The target is a lactococcin 972 family bacteriocin from Nocardiopsis alba.

Target sequence: MRLTKYLFVTTLLTAGIAAGSASAANASSPVWNYGVTGAGLSGTSYSHYYHPTACHGATAVGRTTVRTPDVRAGAWARADAPRAIANNQAYRRTC

Starting minibinder sequence: GIDALLERLRRSGAFSEETLREIRGYHERRPSLSAKEAAERFLYLARESMKVPPPENESQPVQLDPAAEPMIRVLEEILRDQ

The predicted pose of the binder on its target:
């Protein structure tokens, strides 16, 4: 019955470290996520921009242009536009 | 017909299989449209995508696939052929 206690101690050292450190939205550097979902006319062109220290914004271009207002440091600017068949675009800015 | 149009578009390399399925679905939902009218509609949509001006005071854009120019060229060629 004492063997089960020793297995418990060694297995959990690595589980949370990689996921926690990679997912921090308050990281010291900007993060810019963009892309197009779906196909043809069904889907989204998106631009999502996080900046930890500067005012910023994001713009997505599809069938229409969606431009976020200026967003404060430490928050996400998220633009989602209905996709075009072609020539979708993503932009970011700082203020 | 629609099958002949879609085969020409596939052979061109300018259209993904996912995009071809959307064109077929569009035509199937509108049975009064001919294959020619479907091609004209998608040519119009591709041309409109190129008319959106870039926002001022923005970073350099990231162009997201697919490109409009190859689609336009192929559709124009198909519509000029008899």
């Amino acid at each position: 019955m004492r063997l089960t206690k020793y297995l418990f101690v060694t297995t959990l050292l690595t589980a949370g470290i990689a996921a926690g450190s990679a997912s921090a939205a308050n990281a010291s550097s900007p993060v810019w996520n963009y892309g197009v979902t779906g196909a043809g006319l069904s889907g989204t062109s998106y631009s999502h921009y996080y900046h930890p220290t500067a005012c910023h914004g994001a713009t997505a271009v599809g069938r229409t242009t969606v431009r976020t207002p200026d967003v404060r440091a430490g928050a996400w600017a998220r633009a989602d536009a209905p996709r075009a068949i072609a020539n979708n675009q993503a932009y970011r800015r700082t203020c | 017909g629609i099958d002949a149009l879609l085969e020409r578009l596939r052979r061109s390399g300018a259209f993904s299989e996912e995009t071809l399925r959307e064109i077929r679905g569009y035509h199937e939902r509108r049975p009064s449209l001919s294959a020619k009218e479907a091609a004209e509609r998608f040519l119009y949509l591709a041309r409109e995508s190129m008319k959106v001006p870039p926002p001022e005071n923005e970073s350099q854009p990231v162009q997201l696939d697919p490109a409009a120019e190859p689609m336009i060229r192929v559709l124009e060629e198909i519509l000029r052929d008899q």

All structures and binding changes described here are computational predictions, not experimental observations.

## Round 1: Pro55→Tyr

The predicted call on the binder mutation Pro55→Tyr is far worse binding. In the starting design, this loop proline rests against the target's Thr59 and Tyr91. With tyrosine, the binder cannot be placed reliably, so there are no new contacts to compare. The site may need proline's compact ring or its rigid backbone. The starting sequence remains the working design.

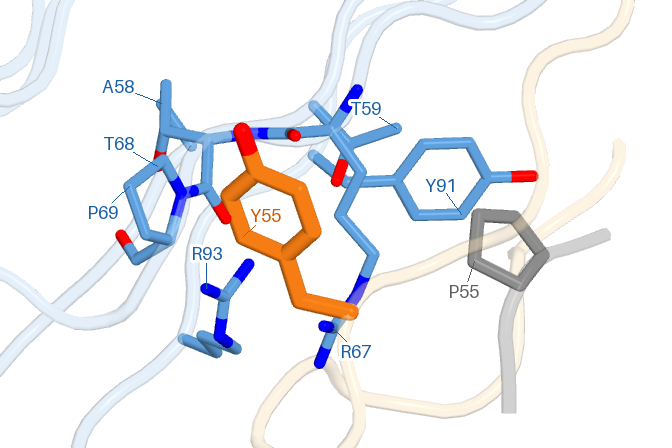
Pro55→Tyr laid onto the earlier design's pose near target Thr59 and Tyr91, with the old side chain gray, the new one orange and target residues blue. Here and below, any dashes link polar atoms that lie close in one sampled model; only those that persist from model to model count as bonds in the text.

## Round 2: Ala68→Ile

With Ala68→Ile applied, predicted binding is greatly reduced. Ala68, in the binder's fourth helix, only grazes the target's Ala86 and Asn87, and the isoleucine variant has no dependable binding geometry. A light contact need not mean spare room: a branched side chain may crowd this target loop. Alanine stays.

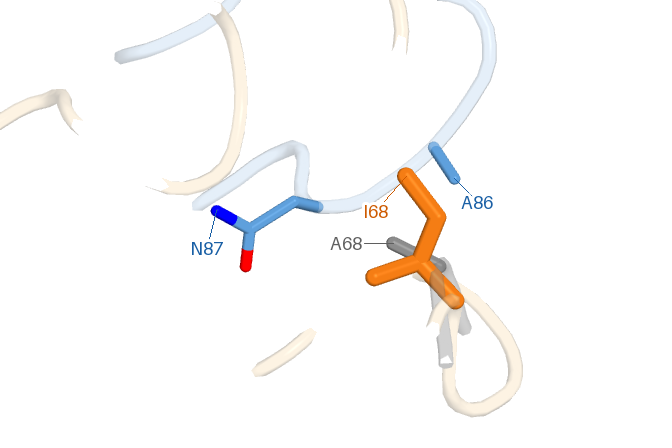
Ala68→Ile beside target Ala86 and Asn87.

## Round 3: Ser59→Asn

The Ser59→Asn variant is expected to bind more weakly than the working design. The loop serine hydrogen-bonds to the backbone of target Arg92, whereas asparagine merely brushes that strand. Elsewhere, binder Asp65 gains a salt bridge to target Arg83, but binder Ser49 loses its hydrogen bonds. The looser hold on the strand probably contributes, and serine is retained.

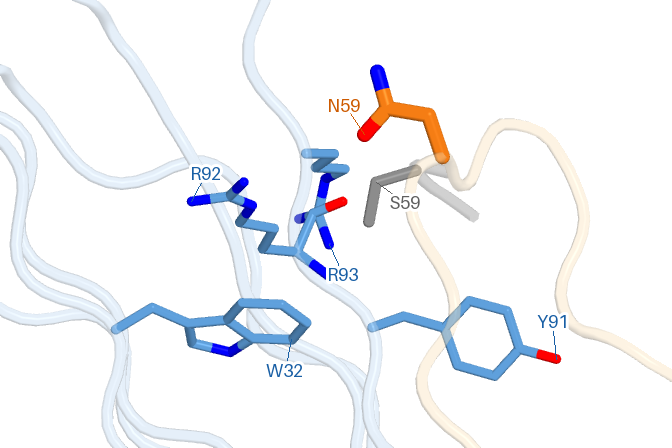
Ser59→Asn with target Trp32, Tyr91, Arg92 and Arg93.

## Round 4: Pro54→Lys

Pro54→Lys is computed to be strongly affinity-enhancing. Proline hardly reaches target Tyr91, while lysine lies against target Val61 and Gln89, probably using its long hydrocarbon stem. Nearby in the binder loop, Val52 gains contact with target Arg63 and Thr64, and the binder's Pro53 backbone bonds to target Thr65.

Removing the proline may let this segment settle onto the target, outweighing contacts lost at binder Leu45 and Ser49. Lys54 enters the working design.

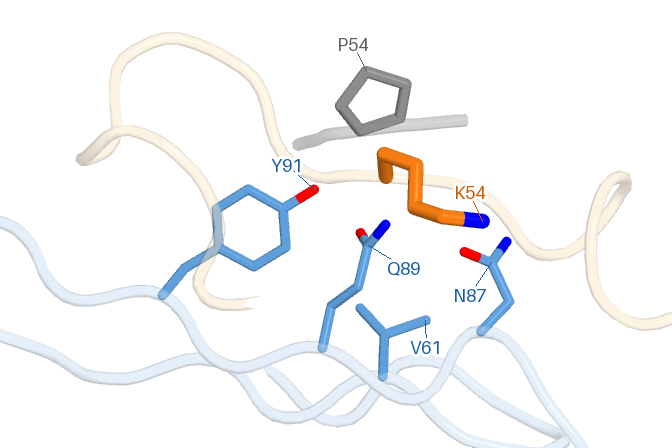
Pro54→Lys with target Val61, Asn87, Gln89 and Tyr91.

## Round 5: Glu58→Arg

Glu58→Arg counts as a predicted loss for binding. The loop glutamate forms salt bridges with target Arg67 and Arg93, hydrogen-bonds to target Thr59 and leans on target Tyr91. Arginine makes no lasting contact, and the binder's neighboring Ser59 loses part of its hold on target Arg92. Repulsion from the positively charged patch is the likely cause. Glutamate stays.

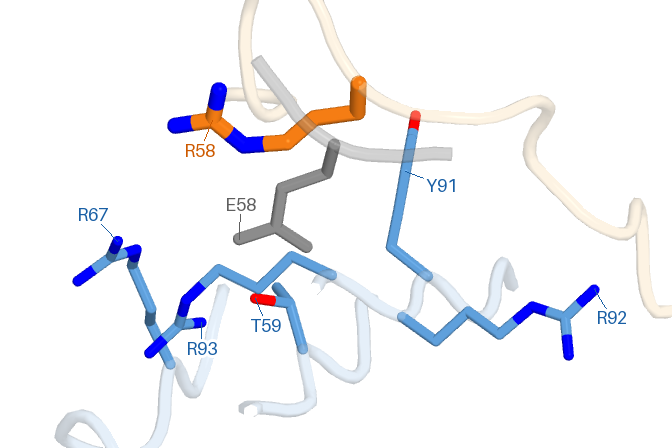
Glu58→Arg with target Thr59, Arg67, Tyr91 and Arg93.

## Round 6: Glu22→Tyr

Put simply, Glu22→Tyr is predicted to make the binder stick more tightly. From the second helix, glutamate touches only target Gly40. Tyrosine spreads across target Ala39, Gly40 and Leu41, and binder Leu45 regains contact with that leucine. An aromatic ring plausibly suits this uncharged loop better than a carboxylate does. Tyr22 is carried forward.

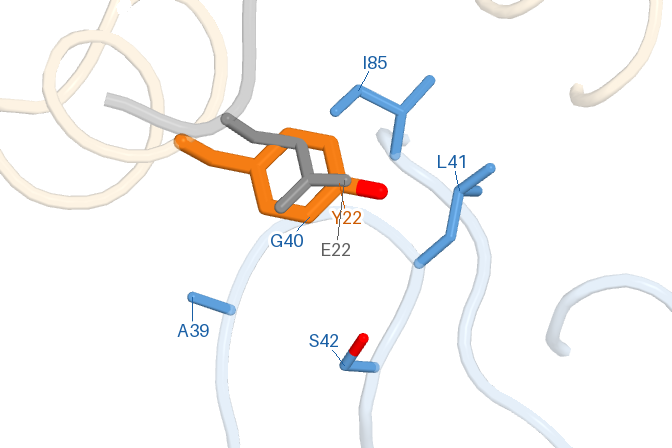
Glu22→Tyr with target Ala39, Gly40, Leu41 and Ile85.

## Round 7: Ala68→Gln

For Ala68→Gln, the computed verdict is far worse binding. In the working design, alanine now sits against target Asn87 and bonds to it through its own backbone. Glutamine exchanges both interactions for contact with target Ala86. Binder Ser49 gains hydrogen bonds, but binder Tyr22, Leu45 and Val52 all lose packing, suggesting that the longer side chain shifts the whole binder. The mutation is dropped.

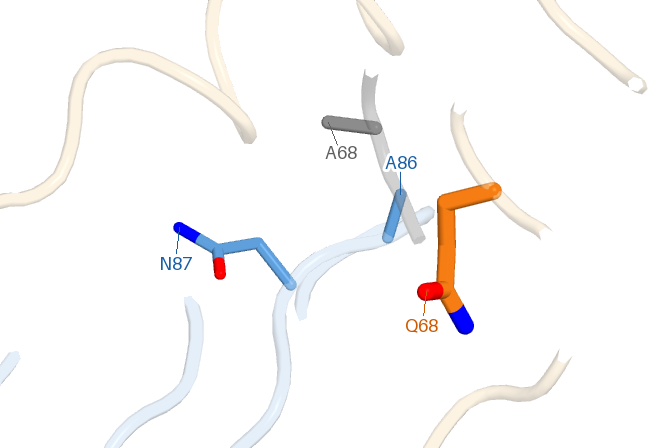
Ala68→Gln beside target Ala86 and Asn87.

## Round 8: Ser59→Asp

With Ser59→Asp in place, modelled binding is roughly maintained. Aspartate gives up serine's side-chain hydrogen bond but, unlike asparagine in round 3, has both packing and backbone pairing with target Arg92. Staying close to the strand may therefore matter more than the hydroxyl itself. The working design keeps serine.

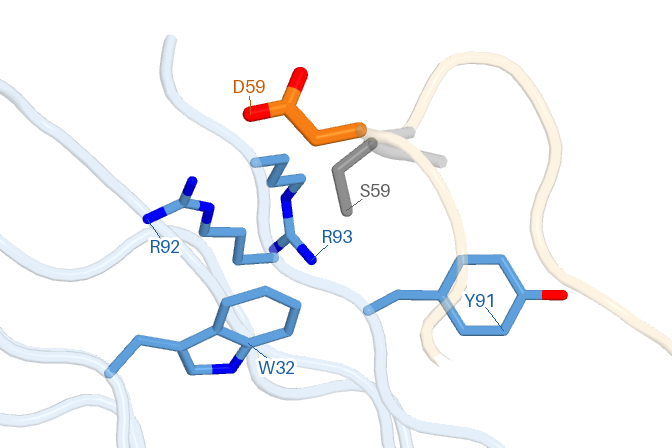
Ser59→Asp with target Trp32, Tyr91, Arg92 and Arg93.

## Round 9: Val52→Glu

The Val52→Glu variant is predicted to bind far more weakly than the working design. Glutamate preserves valine's contacts with target Val61, Arg63 and Thr64 and adds hydrogen bonds to target Thr65, which loses its bond to the backbone of binder Pro53. Partly burying a charge may cost more than the new hydrogen bonds repay. Valine stays.

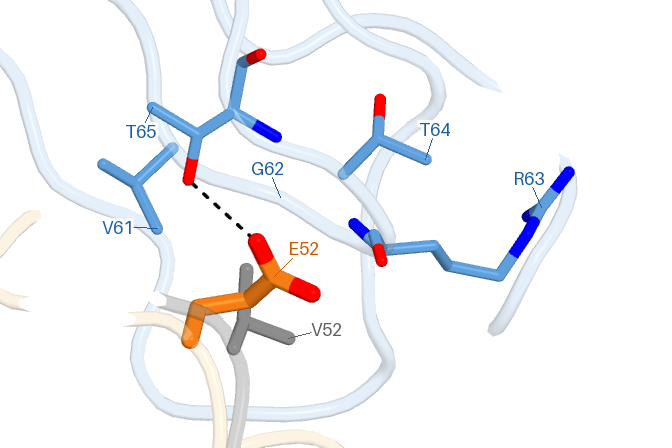
Val52→Glu along target Val61 through Thr65.

## Round 10: Pro66→Glu

Pro66→Glu is classed as affinity-enhancing in the prediction. Both residues make the same backbone hydrogen bond with target Asn87, so the contacts do not explain the gain. The position lies just before the binder's fourth helix, where a change in flexibility or charge could act indirectly. Glu66 joins the working design.

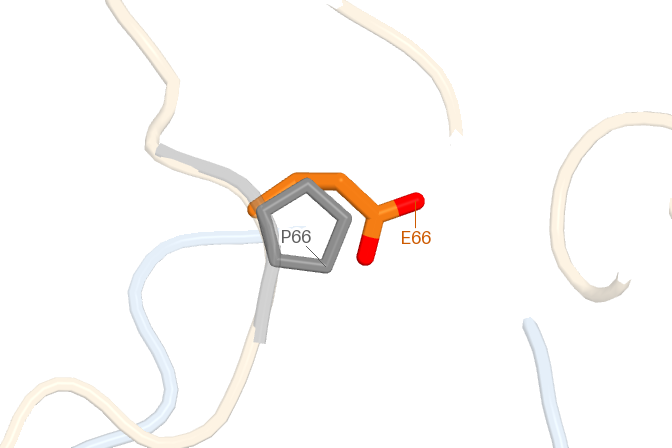
Pro66→Glu, with no target residue near enough to be drawn.

## Round 11: Phe42→Asp

Phe42→Asp is a heavy loser for predicted binding. Phenylalanine, in the third helix, presses against target Ile85. Aspartate still reaches that residue, but a small charged group is a poor partner for a hydrocarbon side chain. Binder Met71 gains contact with the isoleucine while binder Leu45 loses it, and binder Tyr22 and Val52 also shed contacts. A hydrophobic cluster is probably disrupted, and phenylalanine is retained.

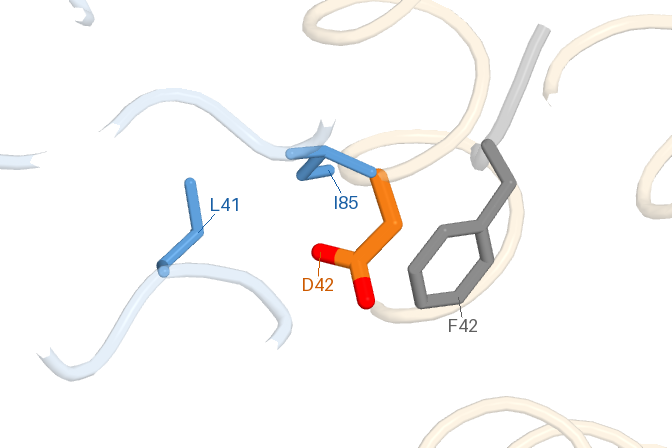
Phe42→Asp with target Leu41 and Ile85.

## Round 12: Gln60→Pro

In plain terms, Gln60→Pro is expected to tighten the binder's grip. Neither residue does much at the interface: glutamine skims target Trp32 and Ala90, and proline skims target Ala90 and Tyr91. Contacts offer no clear explanation, but proline may stiffen the loop between binder Ser59 and Val62, both of which pair with the target's backbone. Pro60 is carried forward.

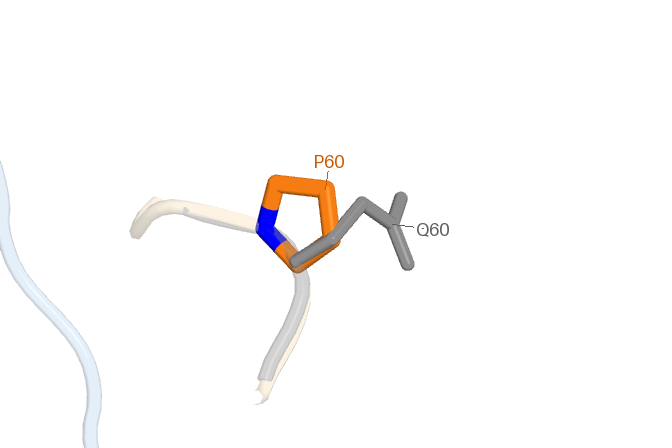
Gln60→Pro, with no target residue close enough to appear.

## Round 13: Ala68→Val

The call on Ala68→Val is worse predicted binding. Valine touches target Ala86 and Asn87, but the backbone hydrogen bonds from binder positions 66 and 68 to that asparagine disappear. Target Arg83 also switches its salt bridge from binder Asp65 to binder Glu18. Taken with isoleucine and glutamine, this suggests that only a small side chain allows a close approach. Alanine stays.

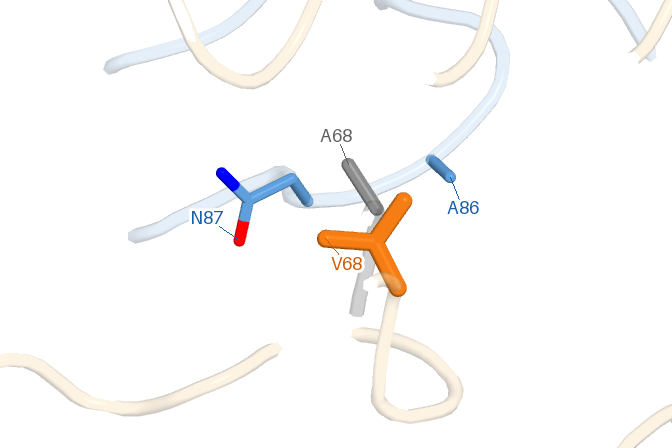
Ala68→Val beside target Ala86 and Asn87.

## Round 14: Ser59→Asp

The Ser59→Asp variant, now carrying Pro60 and Glu66, is expected to bind on par with the working design. Aspartate again keeps the packing and backbone pairing with target Arg92, and this time forms a salt bridge with it. That may offset the loss of serine's side-chain hydrogen bond. Elsewhere, binder Ser49 gains a hydrogen bond and binder Gln63 loses one. Serine is retained.

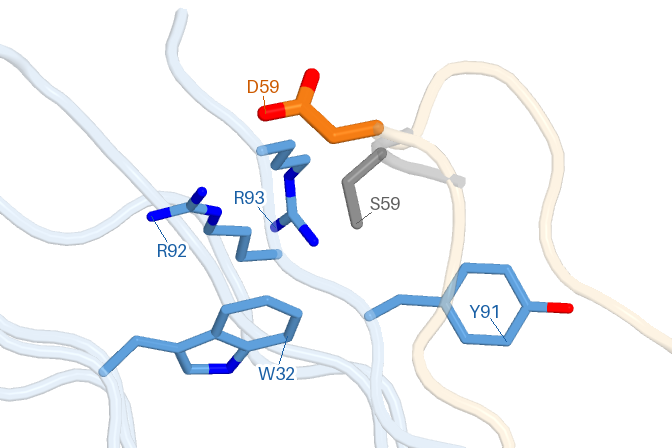
Ser59→Asp near target Trp32 and Tyr91 through Arg93.

## Round 15: Leu64→Gln

Leu64→Gln is modelled as affinity-reducing. This loop leucine nestles between two target segments, Tyr34 to Val36 and Asn88 to Ala90. Glutamine keeps most of those contacts and adds hydrogen bonds to the target's Ser45 and Gly35 backbone, but loses target Tyr34. Binder Tyr22 also parts from target Ile85. The pocket appears to prefer hydrophobic filling to extra polar bonds, and leucine stays.

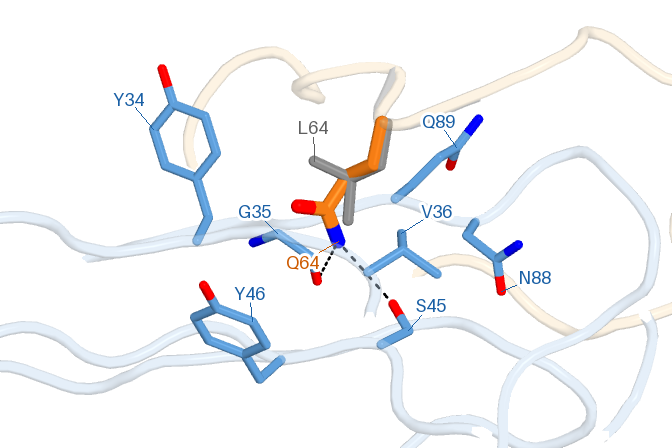
Leu64→Gln with target Tyr34, Gly35, Val36, Ser45 and Asn88.

## Round 16: Ser49→Leu

Ser49→Leu counts as about neutral for predicted binding. Serine, in the third helix, has only glancing contact with target Ala84, Ala86 and Asn87, whereas leucine settles against them. Other contacts are traded: target Leu41, for example, gains binder Tyr22 but loses binder Leu45. The gains and losses seem to cancel, and the mutation is not kept.

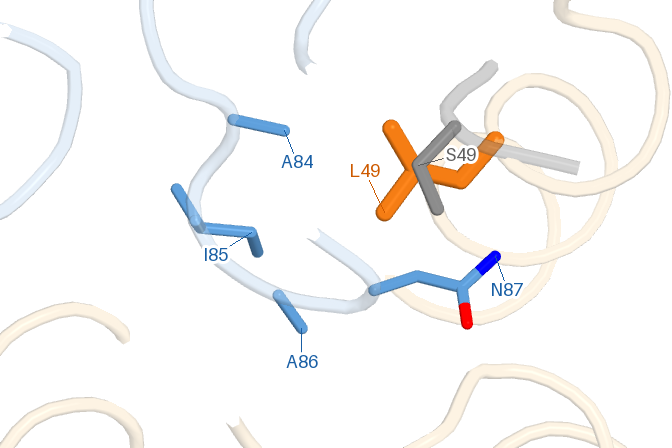
Ser49→Leu along target Ala84 through Asn87.

## Round 17: Pro61→Asn

Simply stated, Pro61→Asn is predicted to make the binder stick less tightly. Proline lies against target Gln89 and Tyr91, while asparagine keeps only the tyrosine. Binder Ser59 also loses its packing and side-chain hydrogen bond with target Arg92, although binder Ser49 and Pro60 gain contacts. The proline ring probably both covers the strand and holds the loop in shape. It is retained.

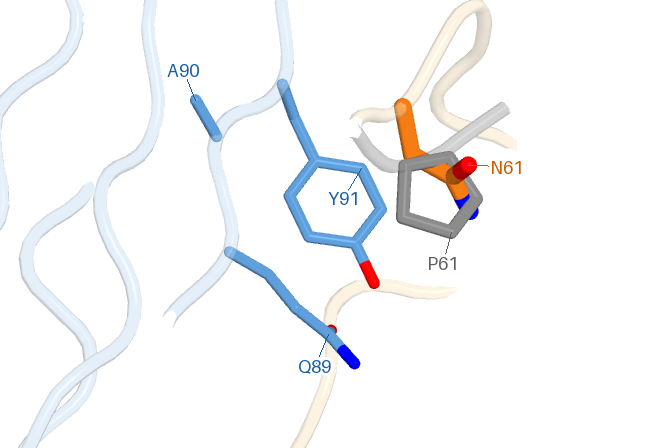
Pro61→Asn with target Gln89, Ala90 and Tyr91.

## Round 18: Lys54→Arg

For Lys54→Arg, the computed verdict is no real difference. Arginine keeps lysine's contacts with target Val61 and Gln89 and adds hydrogen bonds to the target's Gln89 and Asn87 backbone. The long stem the two residues share may be what matters, since exposed hydrogen bonds compete with water. Lysine stays.

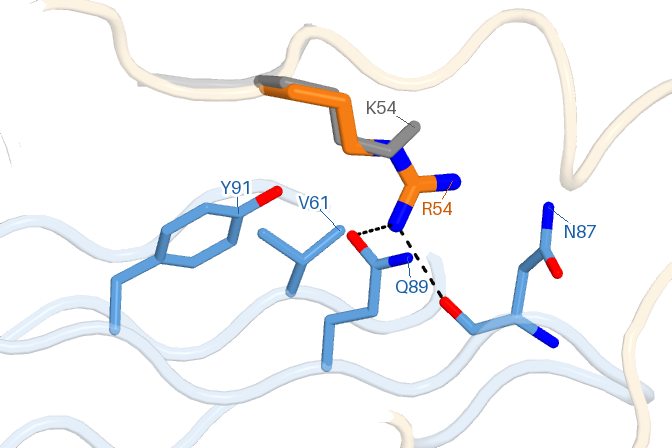
Lys54→Arg with target Val61, Asn87, Gln89 and Tyr91.

## What the predictions favor

The best design is the working design reached in round 12. It combines Glu22→Tyr, Pro54→Lys, Gln60→Pro and Pro66→Glu, and is predicted to bind far better than the start, with a confidently modelled interface.

Final sequence: GIDALLERLRRSGAFSEETLRYIRGYHERRPSLSAKEAAERFLYLARESMKVPKPENESPPVQLDEAAEPMIRVLEEILRDQ

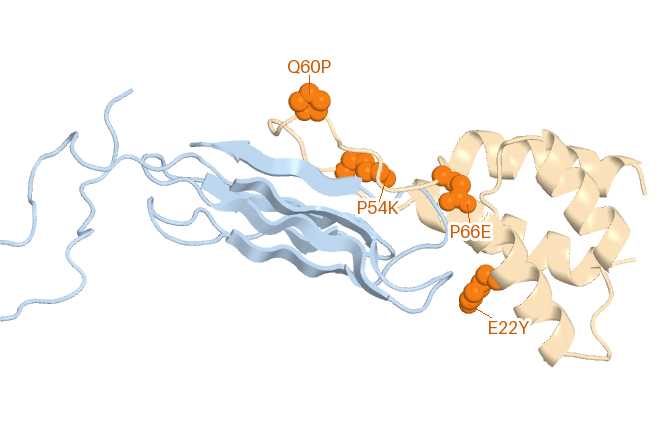
The whole final complex, with the target pale blue, the binder pale orange and side chains that differ from the start as orange spheres.

The predictions favor an extended binder loop that pairs its backbone with target Asn87, Asn88, Ala90 and Arg92. Along it, binder Val52, Val62 and Leu64 supply hydrophobic packing, and an acidic residue at binder position 58 meets target Arg67 and Arg93. In the same loop, lysine or arginine suits position 54, serine or aspartate suits 59, and glutamate is preferred to proline at 66. Proline is favored at 55, 60 and 61.

On the binder's helices, the preference is for aromatic rings at 22 and 42, facing the target's Ala39–Leu41 loop and Ile85, and for a small alanine at 68 beside target Asn87.

The binder changes to avoid are added bulk at 55 or 68, positive charge at 58, asparagine at 59 or 61, and acidic or polar replacements at 42, 52 and 64. At the last two positions, even new hydrogen bonds are not predicted to make up for the loss of a hydrophobic side chain.